The target is the Dr hemagglutinin structural subunit of Enterobacteriaceae.

Target sequence: MKKLAIMAAASMVFAVSSAHAGFTPSGTTGTTKLTVTEECQVRVGDLTVAKTRGQLTDAAPIGPVTVQALGCDARQVALKADTDNFEQGKFFLISDNNRDKLYVNIRPTDNSAWTTDNGVFYKNDVGSWGGIIGIYVDGQQTNTPPGNYTLTLTGGYWAK

Starting nanobody, numbered sequentially along the chain: QVQLQESGGGLVQAGGSLRLSCAASGSRLSTLVVGWYRQAPGKQRELVAVIYEEIINYADSVKGRFTISRDNAKNTVYLQMDSLRPEDTAVYYCNAVNFRAPGDYYWGQGTQVTVSS

In silico complex, binder last:
Amino acid sequence: MKKLAIMAAASMVFAVSSAHAGFTPSGTTGTTKLTVTEECQVRVGDLTVAKTRGQLTDAAPIGPVTVQALGCDARQVALKADTDNFEQGKFFLISDNNRDKLYVNIRPTDNSAWTTDNGVFYKNDVGSWGGIIGIYVDGQQTNTPPGNYTLTLTGGYWAK
Amino acid sequence: QVQLQESGGGLVQAGGSLRLSCAASGSRLSTLVVGWYRQAPGKQRELVAVIYEEIINYADSVKGRFTISRDNAKNTVYLQMDSLRPEDTAVYYCNAVNFRAPGDYYWGQGTQVTVSS
Repeated sequence: MKKLAIMAAASMVFAVSSAHAGFTPSGTTGTTKLTVTEECQVRVGDLTVAKTRGQLTDAAPIGPVTVQALGCDARQVALKADTDNFEQGKFFLISDNNRDKLYVNIRPTDNSAWTTDNGVFYKNDVGSWGGIIGIYVDGQQTNTPPGNYTLTLTGGYWAK
Repeated sequence: QVQLQESGGGLVQAGGSLRLSCAASGSRLSTLVVGWYRQAPGKQRELVAVIYEEIINYADSVKGRFTISRDNAKNTVYLQMDSLRPEDTAVYYCNAVNFRAPGDYYWGQGTQVTVSS
């Protein structure tokens, strides 16, 4: 037996005064949409490259990633790896089937100082920055299974 | 010791073309990451184009209008700039980096590009 809970409906009586002040709907509805963004915009360029297994020697360069940060004068520019690309202090590319990892180091090419904290690679000084981040093989990995490997980096800023 | 010299800047009308050159001595540009950067007055320096081996990247603002290339025999990197706009007005700098030894990098002195409306 279902319990019927009868709650007293709203006891308010809406009295409408004719010919008085009030809103009468007689048209359409419009919607305003606003996108609000950060002034600091950090663009991270794509890199597509092919390597043979034998090329995956320790410290071997994979390729240059372009980074352009604009409007970041008071911000520490940062790159965040996806959670699938960082574990226990190490960055890696992940295979499409999520079974295999290619460990890498990420380094600026302009000798600027950057720090890694839990998958975030951030510039130690504030300021807008345009430059190259190098991706390098970390350790001898010539036994890496053939396949497609991906590292996703998202641009942003670090809040101290 | 690597030295870079830019040339080819000048005054051009909007819609015109220029070709910048970055000639190097002291190392082979074919082994380096070579980039063109630009800086307009009162603005921060921005990356325009990069060449490394067969890899080429462009900033979105110049894609389709600018072309980076390298002549290994002349040890020179070029930036062909077509369909120039007043907002392309800047000092253009060449940069070269030893990719196997980050921190080992070099700048040219720059060449002025002025695009009149």

The structures and binding effects described here may be plausible, but all are predictions, not measurements.

Problem: The binder's CDR3 residues V97 and Y105 rest against target T109 and D110, respectively. What does V97T+Y105F do?

Solution: The candidate scores level with the parent sequence, which stays. Both contacts persist, suggesting that these conservative substitutions are tolerated.

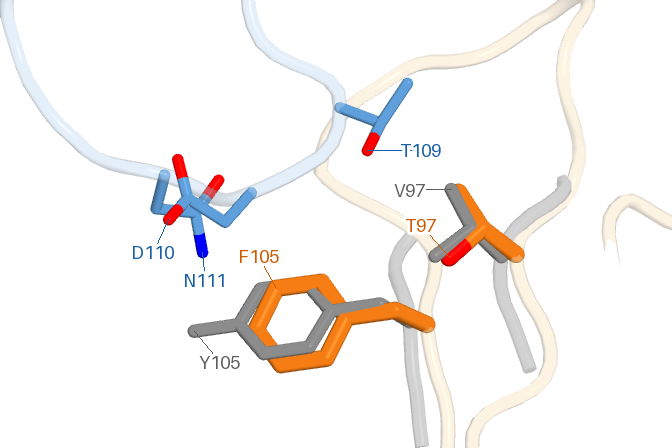
V97T+Y105F near target T109 and D110, with old side chains gray, new ones orange and target residues blue. Here and below, any dashes link polar atoms that lie close in one sampled model; the text goes by what most predictions agree on, which may be fewer bonds.

Problem: In CDR3, F99 touches target P61, G63, P64, T109, G134 and Y136, and makes a backbone hydrogen bond to Y136. With Y105 beside target D110, how does F99T+Y105F fare?

Solution: It is predicted to weaken binding greatly, and no reliable pose emerges. Y105F was tolerated earlier, so suspicion falls on threonine, probably too short and polar for this patch.

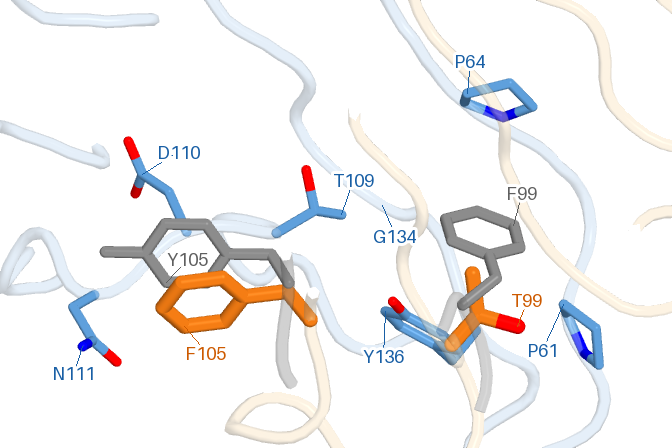
F99T+Y105F with target P61, P64, D110 and Y136.

Problem: Binder R100 shares target P61 with its neighbor F99. What follows from F99A+R100T?

Solution: The candidate is far inferior by the score, with no dependable placement on the target. Shortening both side chains probably leaves the proline-rich surface uncovered.

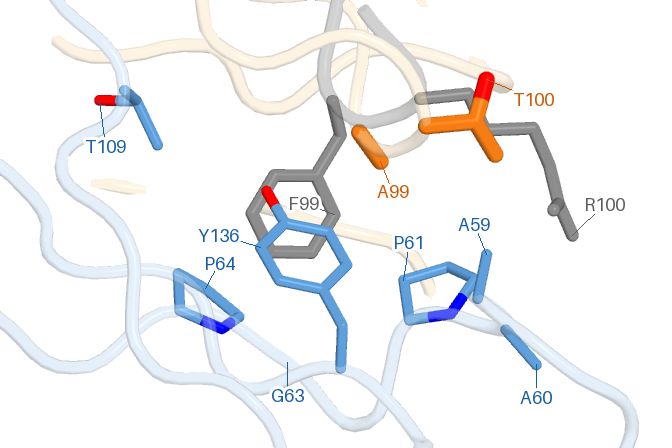
F99A+R100T with target P61, P64 and Y136.

Problem: In CDR2, V50 contacts target T66 and I132, while N57 contacts T66. What is the effect of V50T+N57R?

Solution: The pair is expected to reduce affinity. R57 keeps T66 and hydrogen-bonds to the backbone of target D46, but T50 loses I132. That nonpolar contact may be worth more than the added bond.

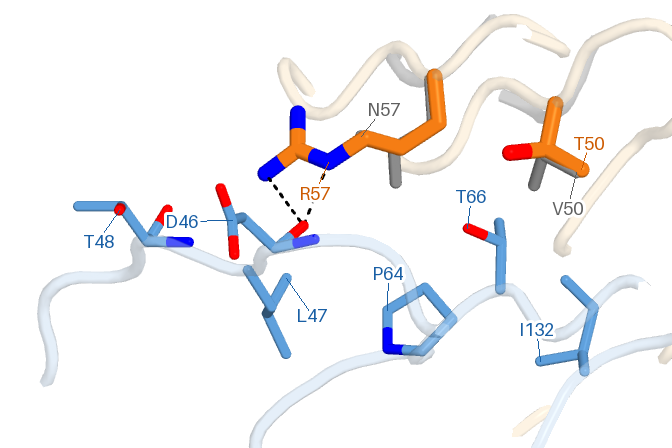
V50T+N57R with target D46, T66 and I132.

Problem: Binder F99 and R100 meet target P61, P102 touches target T109 and Y136, and Y105 touches target D110. How does F99W+R100V+P102Y+Y105E compare?

Solution: It scores below the parent sequence. W99 gains target I62 and a backbone hydrogen bond to R107 but loses T109, and V100 keeps P61. Y102 trades its contacts for R107, while E105 only grazes D110. Losing proline's rigidity may matter, though no substitution is isolated.

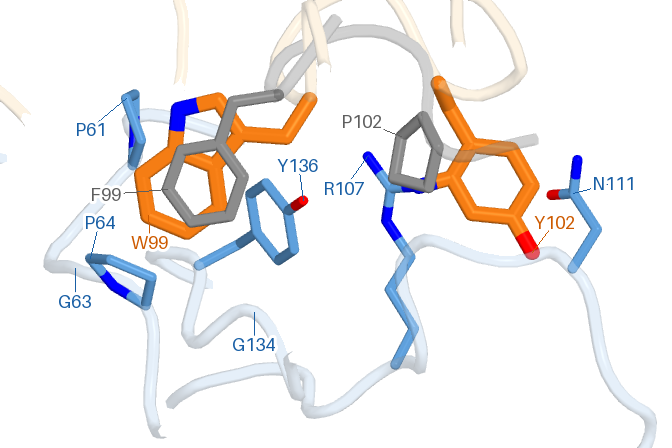
F99W and P102Y with target P61, P64, R107 and Y136.

Problem: Binder V97 and Y105 still lie against target T109 and D110. What about V97S+Y105K?

Solution: This is predicted to weaken binding. S97 scarcely reaches T109, and K105 touches D110 without forming a salt bridge. Thinner packing at 97 is a possible cause.

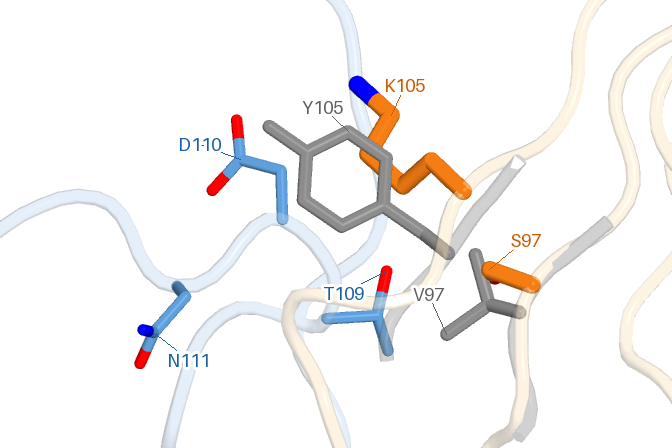
V97S+Y105K with target T109 and D110.

Problem: In CDR2, I55 contacts target L47 and V49, while F99 spans the patch around target P64. What does I55L+F99L bring?

Solution: It is expected to enhance affinity and becomes the parent sequence. L55 keeps target L47 and exchanges V49 for P64. L99 retains P61, G63, P64 and the Y136 hydrogen bond, despite touching fewer residues. Binder V33 now reaches target I132, hinting that the nonpolar surfaces settle together more closely.

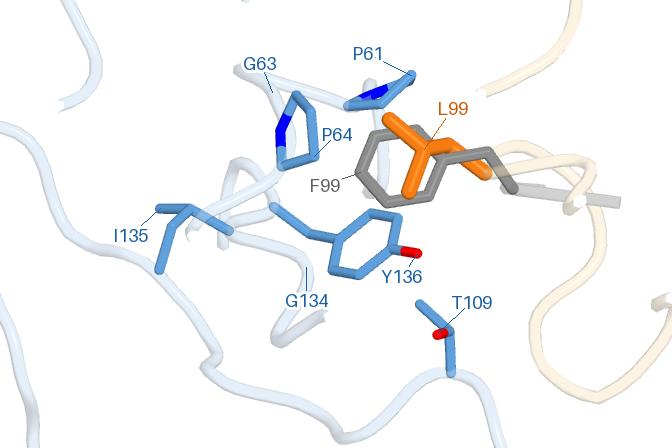
F99L with target P61, G63, P64 and Y136.

Problem: In CDR2, Y52 leans on target P64, while Y58 has no lasting target contact. How does Y52T+Y58K perform?

Solution: It is inferior by the score, although binder E54 gains a salt bridge with target K51. T52 still touches P64, and K58 finds no partner. Threonine may cover proline less well than an aromatic ring does.

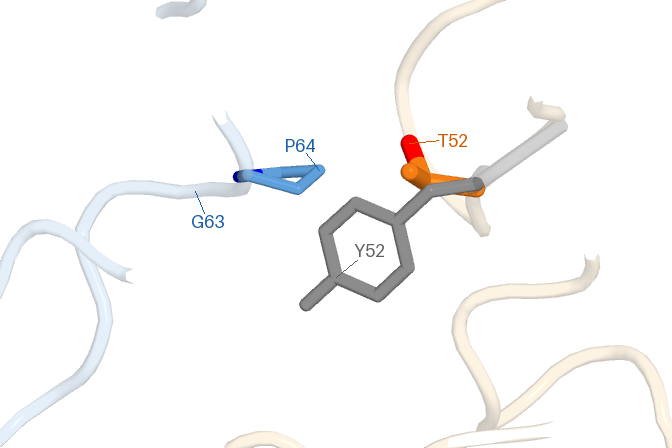
Y52T with target G63 and P64.

Problem: Binder L55 touches target L47 and P64, V97 touches T109, and Y105 touches D110; D104 has no stable partner. What happens with L55W+V97A+D104I+Y105D?

Solution: The candidate scores above the parent sequence and replaces it. W55, A97 and D105 keep those partners, and I104 adds a backbone hydrogen bond with target T109. Binder N57 shifts its hydrogen bond from target D46 to T66, while L99 exchanges packing on P64 for Y136. The broader ring and extra backbone pairing may help, but credit cannot be divided.

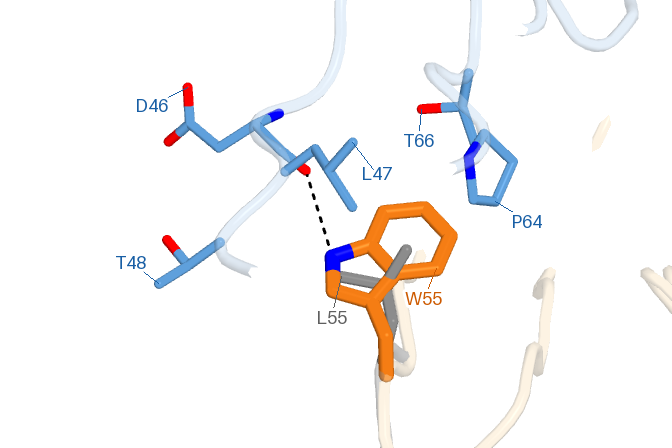
L55W with target L47, P64 and T66.

Problem: Binder W55 sits against target L47 and P64, and G103 pairs its backbone with that of target T109. What comes of W55Y+G103K?

Solution: The pair is expected to reduce affinity. Those contacts survive, and Y55 even hydrogen-bonds to the backbone of target D46, so the contacts do not explain the drop.

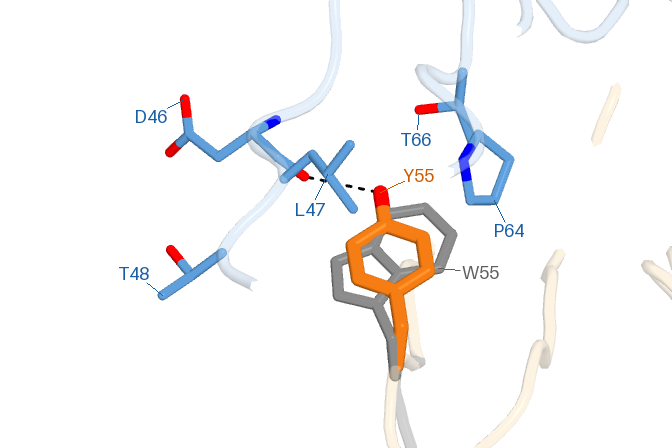
W55Y with target D46, L47 and P64.

Problem: Binder N57 touches and hydrogen-bonds to target T66, and R100 touches target P61. How does N57Q+R100W compare?

Solution: It is predicted to strengthen binding and is carried forward. Q57 touches T66 without the hydrogen bond, while W100 covers both A60 and P61. Binder L47 gains target G131, and L99 shifts its packing from Y136 back to P64. Wider nonpolar coverage plausibly outweighs the lost bond.

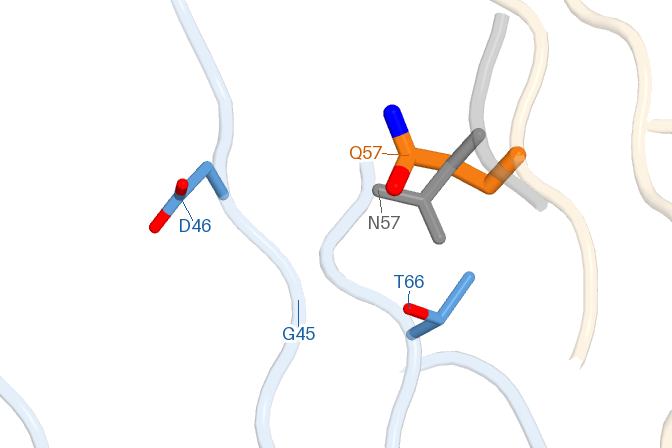
N57Q with target G45, D46 and T66.

Problem: Binder Q57 rests on target T66, and W100 on target A60 and P61. What does Q57K+W100L do?

Solution: It scores below the parent sequence. K57 keeps T66, but L100 reaches only P61. Binder L47 and L99 also lose target G131 and P64, respectively. Reduced packing is a likely cause, even though binder K63 moves away from the like-charged target R43.

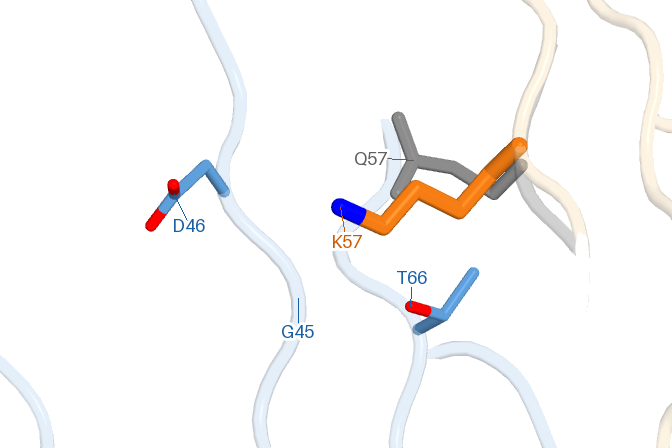
Q57K with target G45, D46 and T66.

Problem: Binder Y52 contacts target P64, and L99 contacts P61, G63 and P64. What is the result of Y52W+L99H?

Solution: The pair is expected to reduce affinity sharply. W52 spreads over target P61 through P64, while H99 keeps only P61 and the Y136 hydrogen bond. Binder W55 loses a hydrogen bond it has in the parent sequence to the backbone of target D46. Tryptophan may crowd the patch, and histidine may be too polar for it.

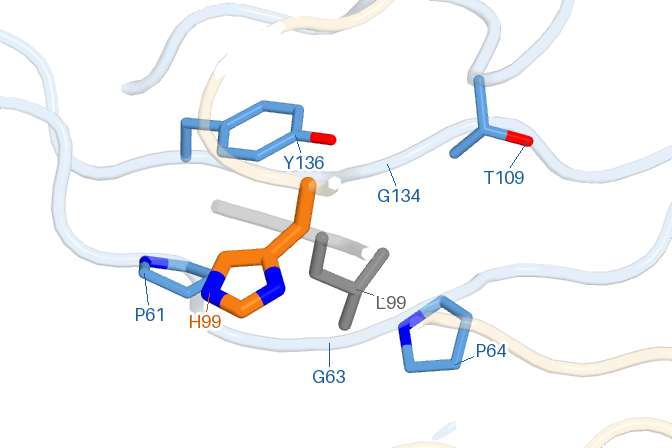
L99H with target P61, G63, P64 and Y136.

Problem: Binder Y52 and L99 share target P64, P102 now touches target R107 and Y136, and G103 bonds to target T109. How does Y52M+L99I+P102E+G103S fare?

Solution: It is far inferior by the score and yields no trustworthy pose. Altering the nonpolar packing and the proline-glycine turn together may be too disruptive, but the cause cannot be singled out.

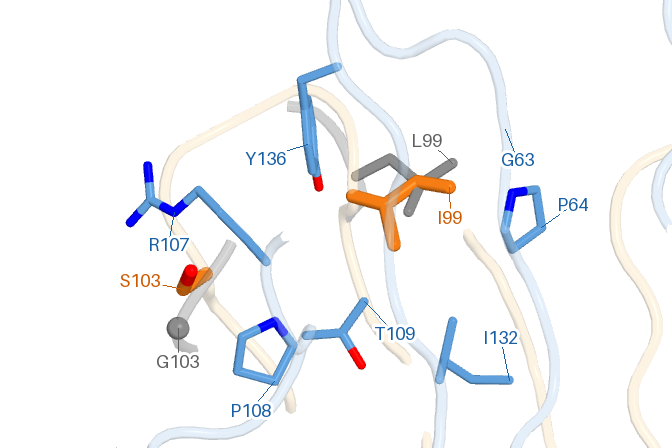
L99I and G103S, laid onto the parent sequence's pose, with target P64, R107, T109 and Y136.

Problem: Binder Y58 makes no persistent target contact, while G103 pairs with the backbone of target T109. What follows from Y58D+G103A?

Solution: It is predicted to weaken binding substantially. D58 finds no partner, and A103 loses the hydrogen bond, merely brushing target R107, T109, D110 and N111. Binder L47 loses target G131, and K63 moves away from target R43. The loop may need glycine's conformational freedom, although Y58D could contribute.

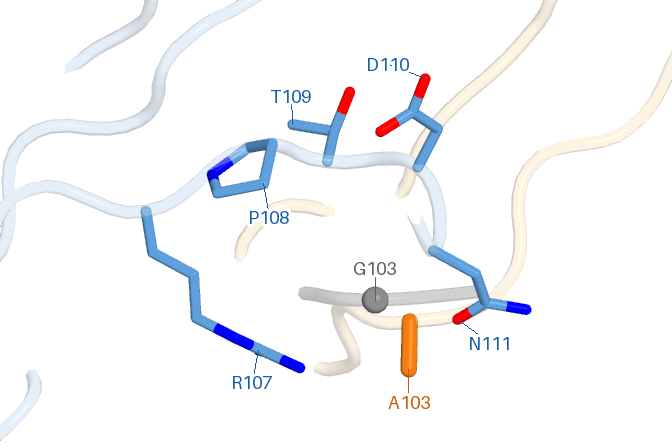
G103A with target R107, T109, D110 and N111.

The best design carries I55W+N57Q+V97A+F99L+R100W+D104I+Y105D. It scores far above the starting nanobody, and its interface is predicted with confidence.

Final sequence: QVQLQESGGGLVQAGGSLRLSCAASGSRLSTLVVGWYRQAPGKQRELVAVIYEEWIQYADSVKGRFTISRDNAKNTVYLQMDSLRPEDTAVYYCNAANLWAPGIDYWGQGTQVTVSS

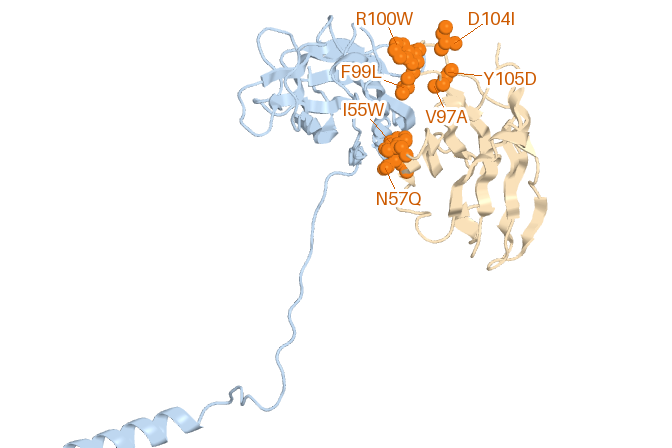
The final complex, with the target pale blue, the binder pale orange and side chains that differ from the start as orange spheres.

The predictions favor nonpolar coverage of target A60, P61, G63 and P64, with leucine at binder position 99, tryptophan at 100 and tyrosine at 52. They also favor tryptophan at 55 against target L47 and P64, valine at 50 against target I132, and a neutral amide at 57 beside target T66. Backbone hydrogen bonds complete the fit, joining binder L47 to target Q68, L99 to target Y136, and G103 and I104 to target T109. Positions 97 and 105 seem more permissive, even allowing aspartate beside target D110.

The predictions disfavor small, polar or beta-branched residues at binder position 99, positive charge at 57, and replacement of Y52, Y58, P102 or G103. Each was tested alongside other substitutions, so these preferences remain inferences.